The target is the helix-hairpin-helix DNA-binding motif class 1 domain-containing protein from Methylobacterium: MASASTAAEPAASGTSIDLNTASVEELNALGAGMIGRRIIAFRPYASPEDLVNRRVLKRSDFEVIKTAITVR

The starting antibody Fv, with heavy (HC) and light (LC) chains each numbered sequentially, is: VH: QVQLQESGPGLVKPSETLSVTCTVSGGSISSGSVYLGWIRQPPGKGLEWIGSILGSETPHYNPSLKSRVTISVDTSKNQFSLKLSSVTAADTAVYYCARDDRDDDDDDDSSTLGIFAHWGQGTLVTVSS VL: DIQMTQSPSTLSASVGDSVTITCRASQSIDDLLAWYQQKPGKAPKLLIYKASTLQSGVPSRFSGSGSGTEFTLTISSLQPDDFATYYCQQVWSLPFTFGQGTKLEIK

Backbone model:
């Protein structure tokens, strides 16, 4: 049943998702499948490239998400 | 060719700190892709992952032991060590060090960490009053 | 934590038999599962990783299959050297966890 109103979540605004703080839902929405639990399990990250260098993600999955992620 | 060897006291008193050192030969431990782990096995029982350290920098600890565990690396001696504080009889086990350096697998898209191809022989540490 | 449950706990077989050991994960781990062999007094030895990839130097009579939550290790044409305890391990998420082990005994 749909609600009559939507509380605005500006989640998509800005488009960068912080690997160290993002929710599993935000990470799973990046377009590389259900990667969120694995990303969270291997926190913390020093840079986005850690996902590949530490073999957290496949290189092909990283290429999908790399422009949408950051490490703060 | 990589070989690992555990060393340390075989007997530890309750409430004290258990310490085991792993000496690695036949390969450097200083690469950022090398993942070094500690696994234990109580006599006659199964395996429990204690913790690991990635690239000599980033420790990962089993939450069941997190407040008691420290893993450290001495790259100049090619050694890494486990300290487990406040031990009880439940910490009696064979302690293994292990290494995962699988940055050259058959599948370039593979993502793996924590699969240990190289193990030490193990050392029994008994916690007894 | 992800629980790994092996079955059977003990398996009796003869040289020349083929056997299958099962490992079930409490949630999906994709293919991030390893199999180890352990003989008394020895460290575990890696046999298979990524559910089905044979580790270098391991005889081809060992094979693995599965994904998601259900995995099998198959040993065809058992040799005397194969009587040991076998463990599965998930590496999908921390903490890494092992199955309780399956002891393969000579009948």
């Amino acid at each position: 049943m749909a609600s009559a109103s939507t509380a605005a979540e500006p989640a998509a605004s800005g488009t960068s998702i912080d690997l160290n703080t993002a929710s599993v839902e935000e990470l799973n929405a990046l377009g590389a499948g259900m990667i969120g639990r694995r990303i969270i399990a291997f926190r913390p990250y020093a840079s986005p490239e850690d996902l590949v260098n530490r073999r957290v993600l496949k290189r092909s999955d990283f290429e999908v998400i790399k422009t949408a992620i950051t490490v703060r | 060719q990589v070989q690992l060897q555990e060393s340390g006291p075989g007997l530890v008193k309750p409430s004290e700190t258990l310490s085991v050192t792993c000496t690695v030969s036949g390969g450097s431990i200083s690469s950022g892709s090398v993942y070094l782990g500690w696994i234990r096995q109580p006599p006659g029982k199964g395996l429990e992952w204690i913790g690991s350290i990635l690239g000599s920098e980033t420790p990962h600890y089993n939450p069941s032991l997190k407040s008691r565990v420290t893993i450290s690396v001495d790259t100049s001696k090619n050694q890494f060590s486990l300290k487990l504080s406040s031990v009880t009889a439940a910490d009696t086990a064979v302690y293994y060090c292990a290494r995962d350096d699988r940055d050259d697998d058959d599948d370039d898209d593979s993502s793996t960490l924590g699969i240990f191809a190289h193990w030490g022989q193990g050392t029994l540490v008994t916690v007894s009053s | 934590d992800i629980q790994m449950t092996q079955s059977p706990s003990t398996l009796s077989a003869s040289v020349g038999d083929s056997v299958t050991i099962t490992c079930r994960a409490s949630q999906s781990i994709d293919d991030l599962l390893a199999w180890y062999q352990q003989k008394p007094g020895k460290a575990p030895k890696l046999l298979i990783y990524k559910a089905s990839t044979l580790q270098s130097g391991v005889p081809s009579r060992f094979s693995g299959s599965g994904s998601g939550t259900e995995f099998t290790l198959t040993i065809s044409s058992l040799q005397p050297d194969d009587f040991a305890t076998y463990y599965c391990q998930q590496v999908w998420s921390l903490p890494f966890t092992f199955g309780q082990g399956t002891k393969l005994e000579i009948k």

Every structure and binding outcome here comes from computation, and none from measurement.

Q: How should the mutant with HC D101->E, D108->S and S110->L rank against its parent, the starting design, in binding the target?

A: Below the parent, by prediction. These CDR-H3 replacements lengthen one acid, remove another and add a hydrophobic side chain. Neither antibody can be placed reliably on the target, so contacts offer no explanation. The parent stays.

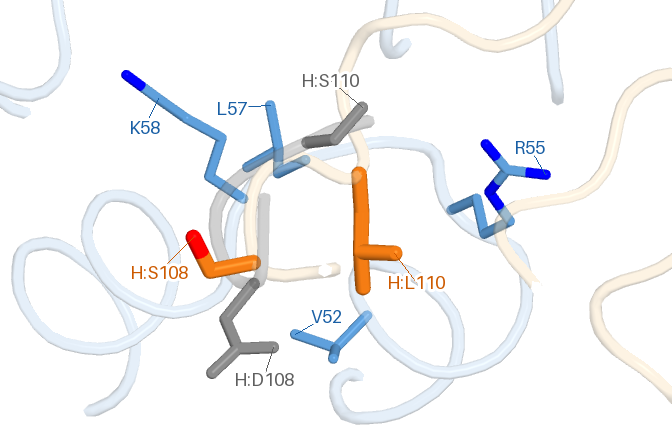
HC S110->L and D108->S, with old side chains in gray, new ones in orange, and target V52, R55, L57 and K58 in blue. Dashes in these pictures mark polar contacts in a single prediction; the discussion ignores those that don't recur across predictions.

Q: Will the target be bound less tightly after HC L113->F?

A: Yes, less tightly, the model says. An aromatic ring replaces a branched side chain in CDR-H3, but the docking remains too uncertain to tell us why that hurts. We keep the leucine.

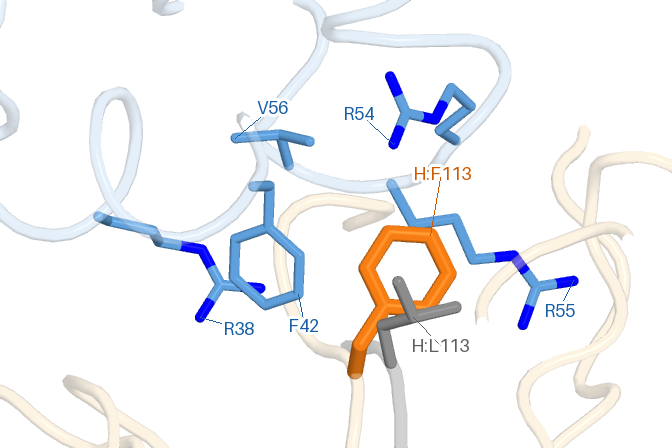
HC L113->F beside target R38, F42, R54, R55 and V56.

Q: Would HC D103->A with S110->D make the binder better?

A: Probably not; predicted binding looks about unchanged. The pair moves a negative charge along CDR-H3 while preserving the net charge. There is still no dependable complex to inspect, and the parent stands.

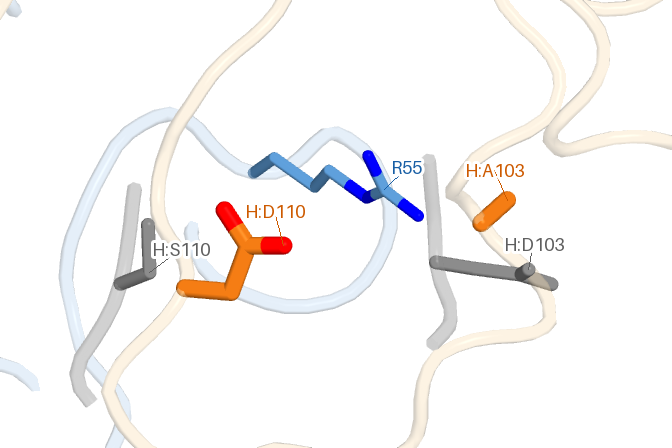
HC S110->D and D103->A with target R55.

Q: If we swap in LC Q27->A, does the binder hold onto the target any differently?

A: Yes, it is predicted to hold on better, and this mutant becomes the parent. The antibody now takes up a credible position on the target. Yet LC A27, in CDR-L1, only grazes target R37, which hardly explains the gain. Removing the longer glutamine may let the surrounding surface fit.

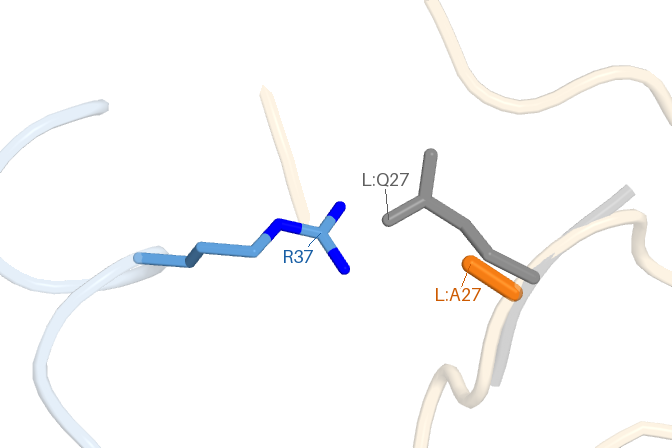
LC Q27->A near target R37.

Q: Does the mutant with HC H60->E, D105->Y and L113->I retain less affinity than the parent?

A: No, its computed affinity is about the same. In CDR-H2, HC H60 rests against target F42, whereas the glutamate forms a salt bridge with target R54. In CDR-H3, HC I113 gives up the leucine's packing on F42 and merely brushes target R38, R54 and R55. HC position 105 makes no lasting contact either way.

Elsewhere, HC S111 loses target K58, and HC R102 comes against target R55, putting two positive charges together. Gains and losses may cancel, and none of these replacements is carried forward.

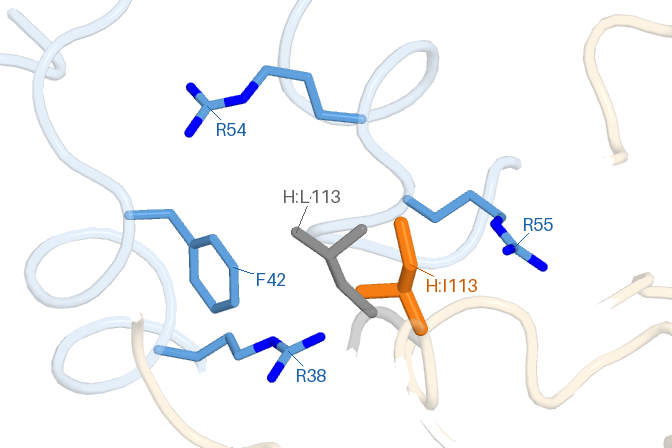
HC L113->I among target R38, F42, R54 and R55.

Q: Where should LC S93->V rank against the parent in binding?

A: Above it, in the prediction, so the valine is kept. In CDR-L3, the serine scarcely reaches target A41, while valine nestles against both A41 and R37 on a target helix. A small nonpolar side chain plausibly suits the alanine's methyl group and the arginine's hydrocarbon stem, enough to outweigh the lost contact between LC L32 and target R38.

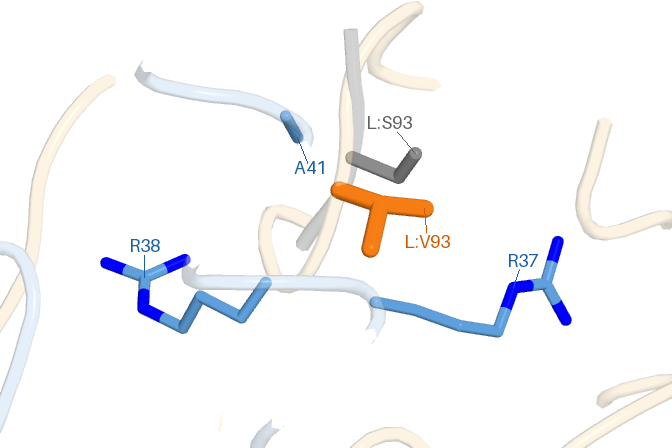
LC S93->V with target R37, R38 and A41.

Q: Will HC S111->T leave the target less tightly bound?

A: Yes, modelled binding is weaker, and the serine stays. HC S111 lies against target L57 and K58, and threonine extends that contact to R55 and V56. However, neighbouring HC T112 loses its backbone hydrogen bond to target R55. The branched side chain may shift CDR-H3, buying extra contact at the price of a more useful bond.

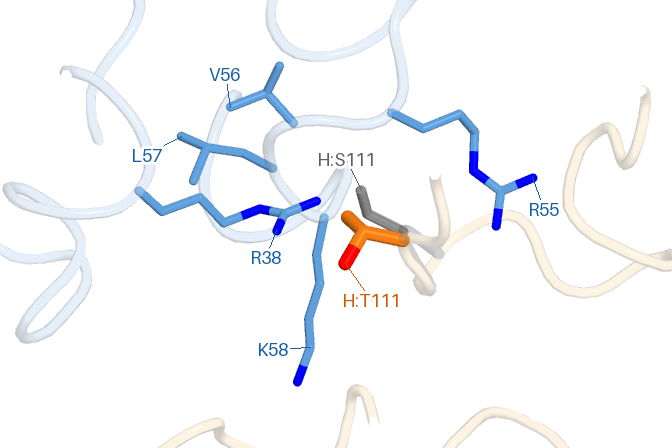
HC S111->T alongside target R38, R55, V56, L57 and K58.

Q: Would HC S110->Y, S111->N and T112->P together improve the binder?

A: Probably, yes; predicted binding improves, and all three enter the parent. HC S110 only skims target K58. Tyrosine lies along target V56, L57 and K58, and hydrogen-bonds to target R38 and the backbone of V56. HC N111 gives up the serine's packing but takes over the backbone hydrogen bond to target R55 from HC position 112, where proline now lightly touches target R38 and R55.

Tyrosine's broad ring and polar tip make it a tempting explanation, but this mutant cannot divide the credit.

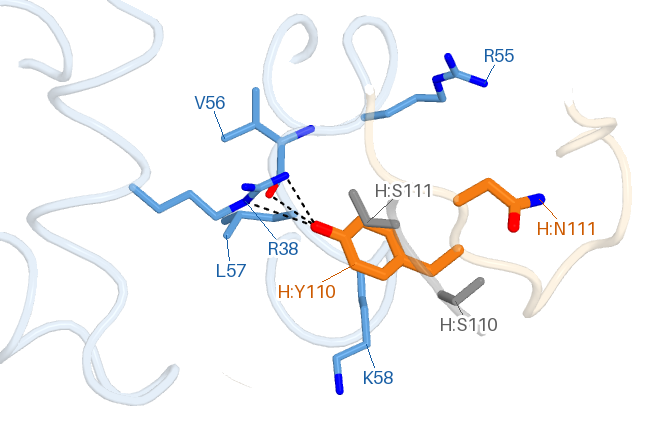
HC S111->N and S110->Y with target R38, R55, V56, L57 and K58, the old binder overlaid on the new pose.

Q: If we put in HC D101->L, does the binder's hold change?

A: Yes, it is expected to hold on better, and we carry the leucine forward. The aspartate has no stable partner on the target, whereas HC L101 hydrogen-bonds through its backbone to target R55. HC N111 loses its own bond to R55, and HC L113 gains packing on target F42.

Since the new bond uses the main chain, leucine probably acts by changing how CDR-H3 sits. Even against a basic surface, an acid need not be an asset.

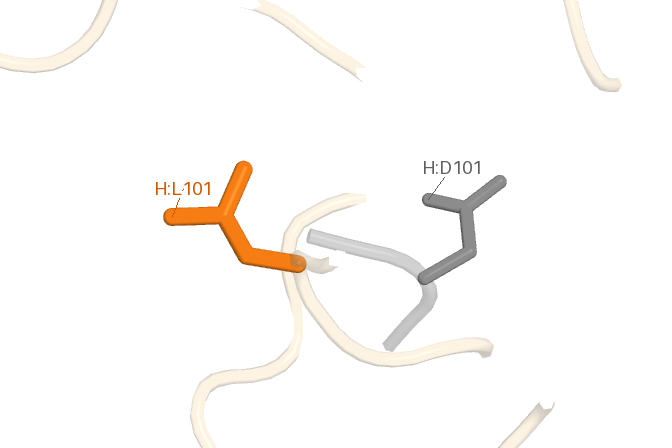
HC D101->L, with the old binder overlaid on the new pose and no target residue near enough to draw.

Q: Does HC Y110->D retain less affinity than the parent?

A: Yes, it is predicted to retain less, so tyrosine remains. Aspartate still touches target K58 and finds a hydrogen bond to the backbone of target R59, but forfeits the bond to target R38 and the packing on L57. This single replacement suggests that tyrosine's reach and surface are worth more here than a negative charge.

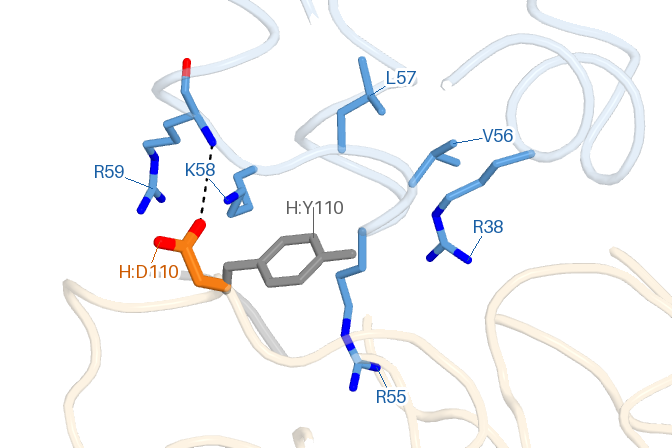
HC Y110->D with target R38, R55, V56, L57, K58 and R59.

Q: How should HC Y35->R be ranked against the parent in binding?

A: Far below it, by computation, and it is dropped. The CDR-H1 tyrosine makes only glancing contact with target R55. Arginine hydrogen-bonds to the backbone of target N53, but brings its positive charge close to R55.

Other contacts shift too: HC L54 moves from target R54 to F42, LC L94 gains target A41, and LC I2 loses target R37. Repulsion is a likely cause of the fall, though the tyrosine may also support the antibody's own loops.

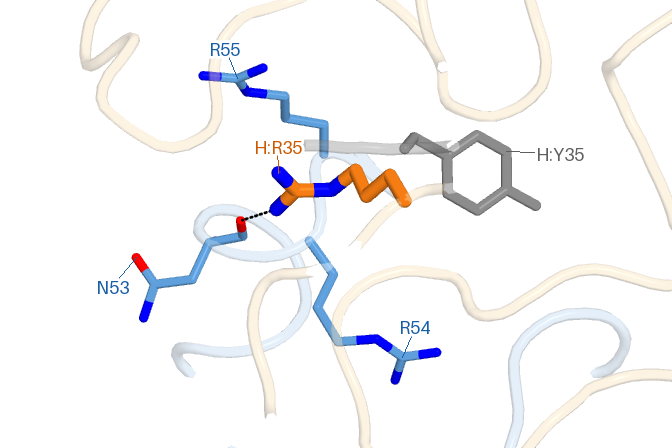
HC Y35->R near target N53, R54 and R55.

Q: Will the target be held less tightly after LC W92->G?

A: Yes, far less tightly in the model, and we keep the tryptophan. This CDR-L3 residue packs against target R38 and hydrogen-bonds to it through the backbone. With glycine, the antibody no longer has a reliable placement at all. Glycine could in principle make the same backbone bond, so the likely trouble is the missing ring, a good partner for arginine, together with a floppier loop.

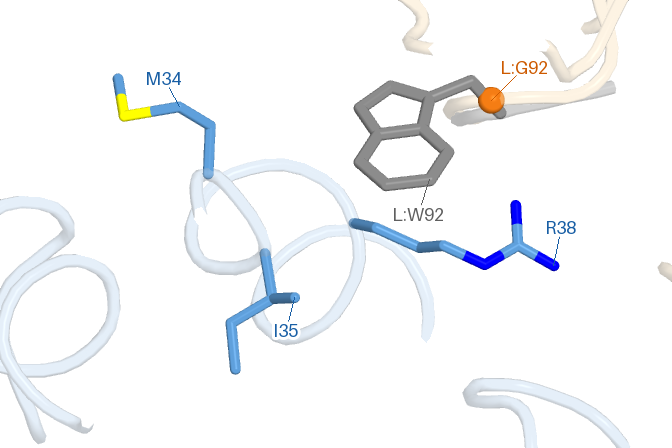
LC W92->G beside target M34, I35 and R38.

Q: Would HC H60->E with L113->P make the binder better?

A: Probably, yes; computed binding improves, and both join the parent. HC E60 again trades histidine's contact with target F42 for a salt bridge with target R54. HC P113 preserves the leucine's packing on target F42 and R55.

Recall that the same glutamate brings no net gain alongside HC Y105 and I113, where position 113 lets go of F42. The bridge may pay off when that packing survives, or proline may stiffen the loop helpfully. Neither replacement is tested alone.

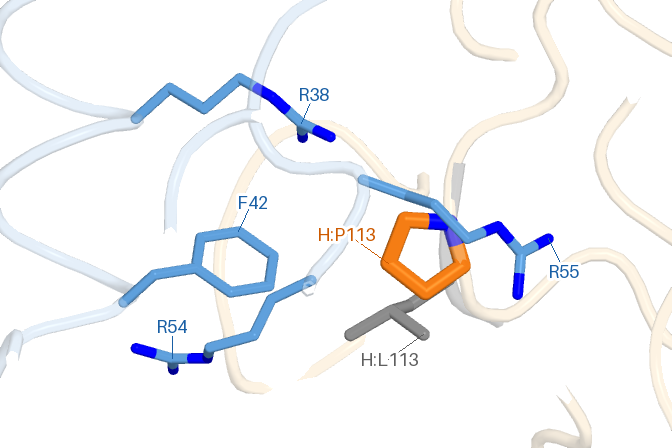
HC L113->P among target R38, F42, R54 and R55.

Q: If we swap in HC D103->E, does the binder hold on any differently?

A: Not really; the predicted hold is much as before, and the parent is unchanged. HC D103 lies against target R55 and forms a salt bridge with it, while the longer glutamate has no persistent contact. The contacts do not explain why this costs so little, although HC D100 also pairs with R55 and may suffice.

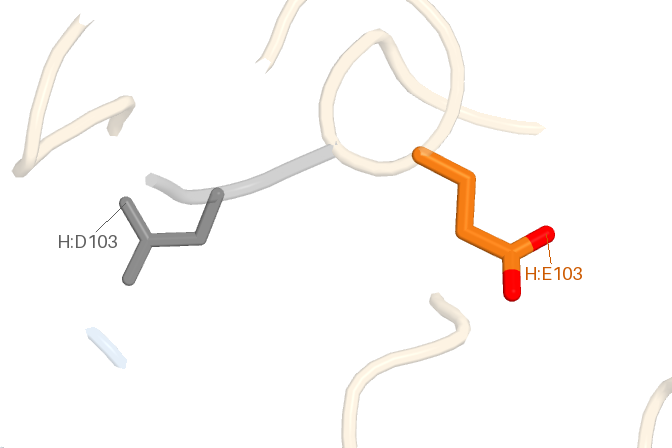
HC D103->E, with the old binder superimposed on the new pose and no target residue close enough to show.

Q: Does LC L94->W keep less affinity for the target than the parent?

A: Yes, its expected affinity is lower, so leucine stays. Both side chains sit against target F42, but with tryptophan, nearby LC F96 loses its contact there. The larger ring may crowd out its CDR-L3 neighbour. New hydrogen bonds, from the HC S33 backbone to target R55 and from HC Y35 to the backbone of target R54, apparently fail to compensate.

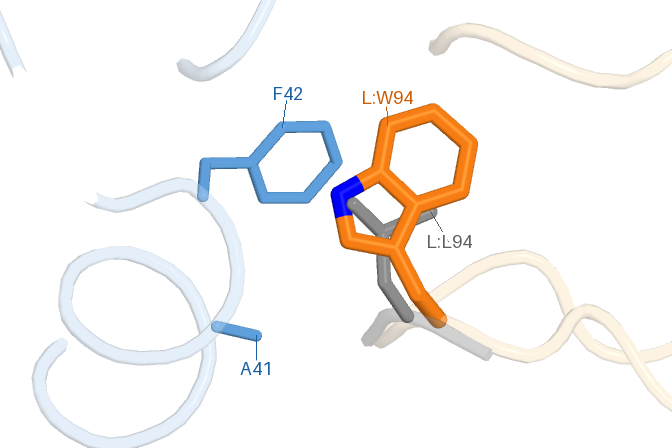
LC L94->W with target A41 and F42.

Q: How should HC P112->F rank against the parent in binding?

A: Far below it, according to the prediction, and proline is retained. Both residues make a backbone hydrogen bond to target R55, so the visible losses lie elsewhere. HC D103 stops packing on R55, and HC Y110 loses its hydrogen bonds to the backbone of target R55 and V56. Exchanging a compact, rigid residue for a bulky one probably distorts the loop that positions those neighbours.

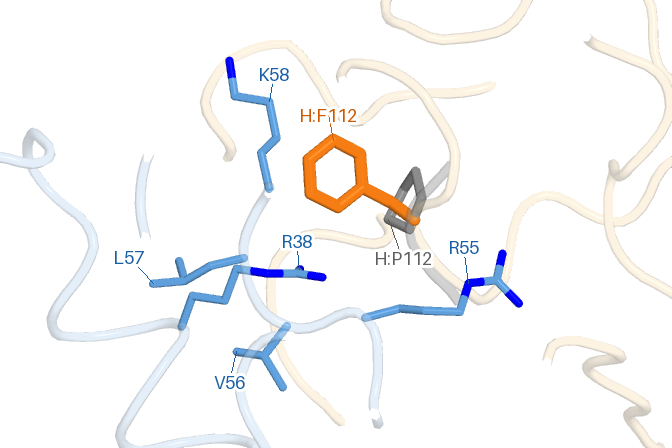
HC P112->F alongside target R38, R55, V56, L57 and K58.

The best design overall carries HC H60->E, D101->L, S110->Y, S111->N, T112->P and L113->P, with LC Q27->A and S93->V. It has a confidently modelled interface and is predicted to bind far better than the start.

Its sequence is: VH: QVQLQESGPGLVKPSETLSVTCTVSGGSISSGSVYLGWIRQPPGKGLEWIGSILGSETPEYNPSLKSRVTISVDTSKNQFSLKLSSVTAADTAVYYCARDLRDDDDDDDYNPPGIFAHWGQGTLVTVSS VL: DIQMTQSPSTLSASVGDSVTITCRASASIDDLLAWYQQKPGKAPKLLIYKASTLQSGVPSRFSGSGSGTEFTLTISSLQPDDFATYYCQQVWVLPFTFGQGTKLEIK

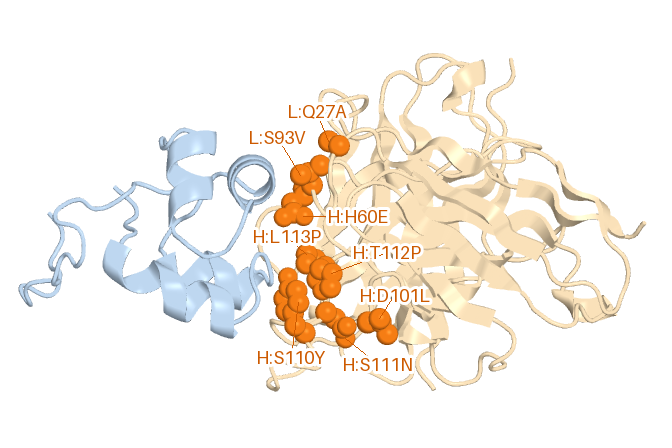
The whole final complex, with the target in pale blue, the binder in pale orange and side chains that differ from the start as orange spheres.

So what does this target want from a binder? Around target R54 to S60, the predictions favor well-placed acids and backbone hydrogen bonds. HC E60 pairs with target R54, which HC L54 also touches. HC D100 and the more tolerant D103 pair with target R55, as the backbones of HC L101, N111 and P112 bond to it. HC D107 reaches target K58 and S60. Along this stretch, tyrosine is preferred to aspartate at HC 110, leucine to aspartate at HC 101, and proline to phenylalanine at HC 112.

On the helix bearing target R37, R38, A41 and F42, the predictions favor nonpolar side chains of fitting size. The large ring of LC W92 meets R38, beside a backbone bond from LC V91. LC V93 covers R37 and A41, with LC I2 and a small LC A27 close to R37, while LC L94, LC F96 and HC P113 share F42.

They argue against a positive charge at HC 35 near target R55, against stripping the ring from LC 92, and against added bulk at HC 112 or LC 94 that costs neighbouring residues their contacts.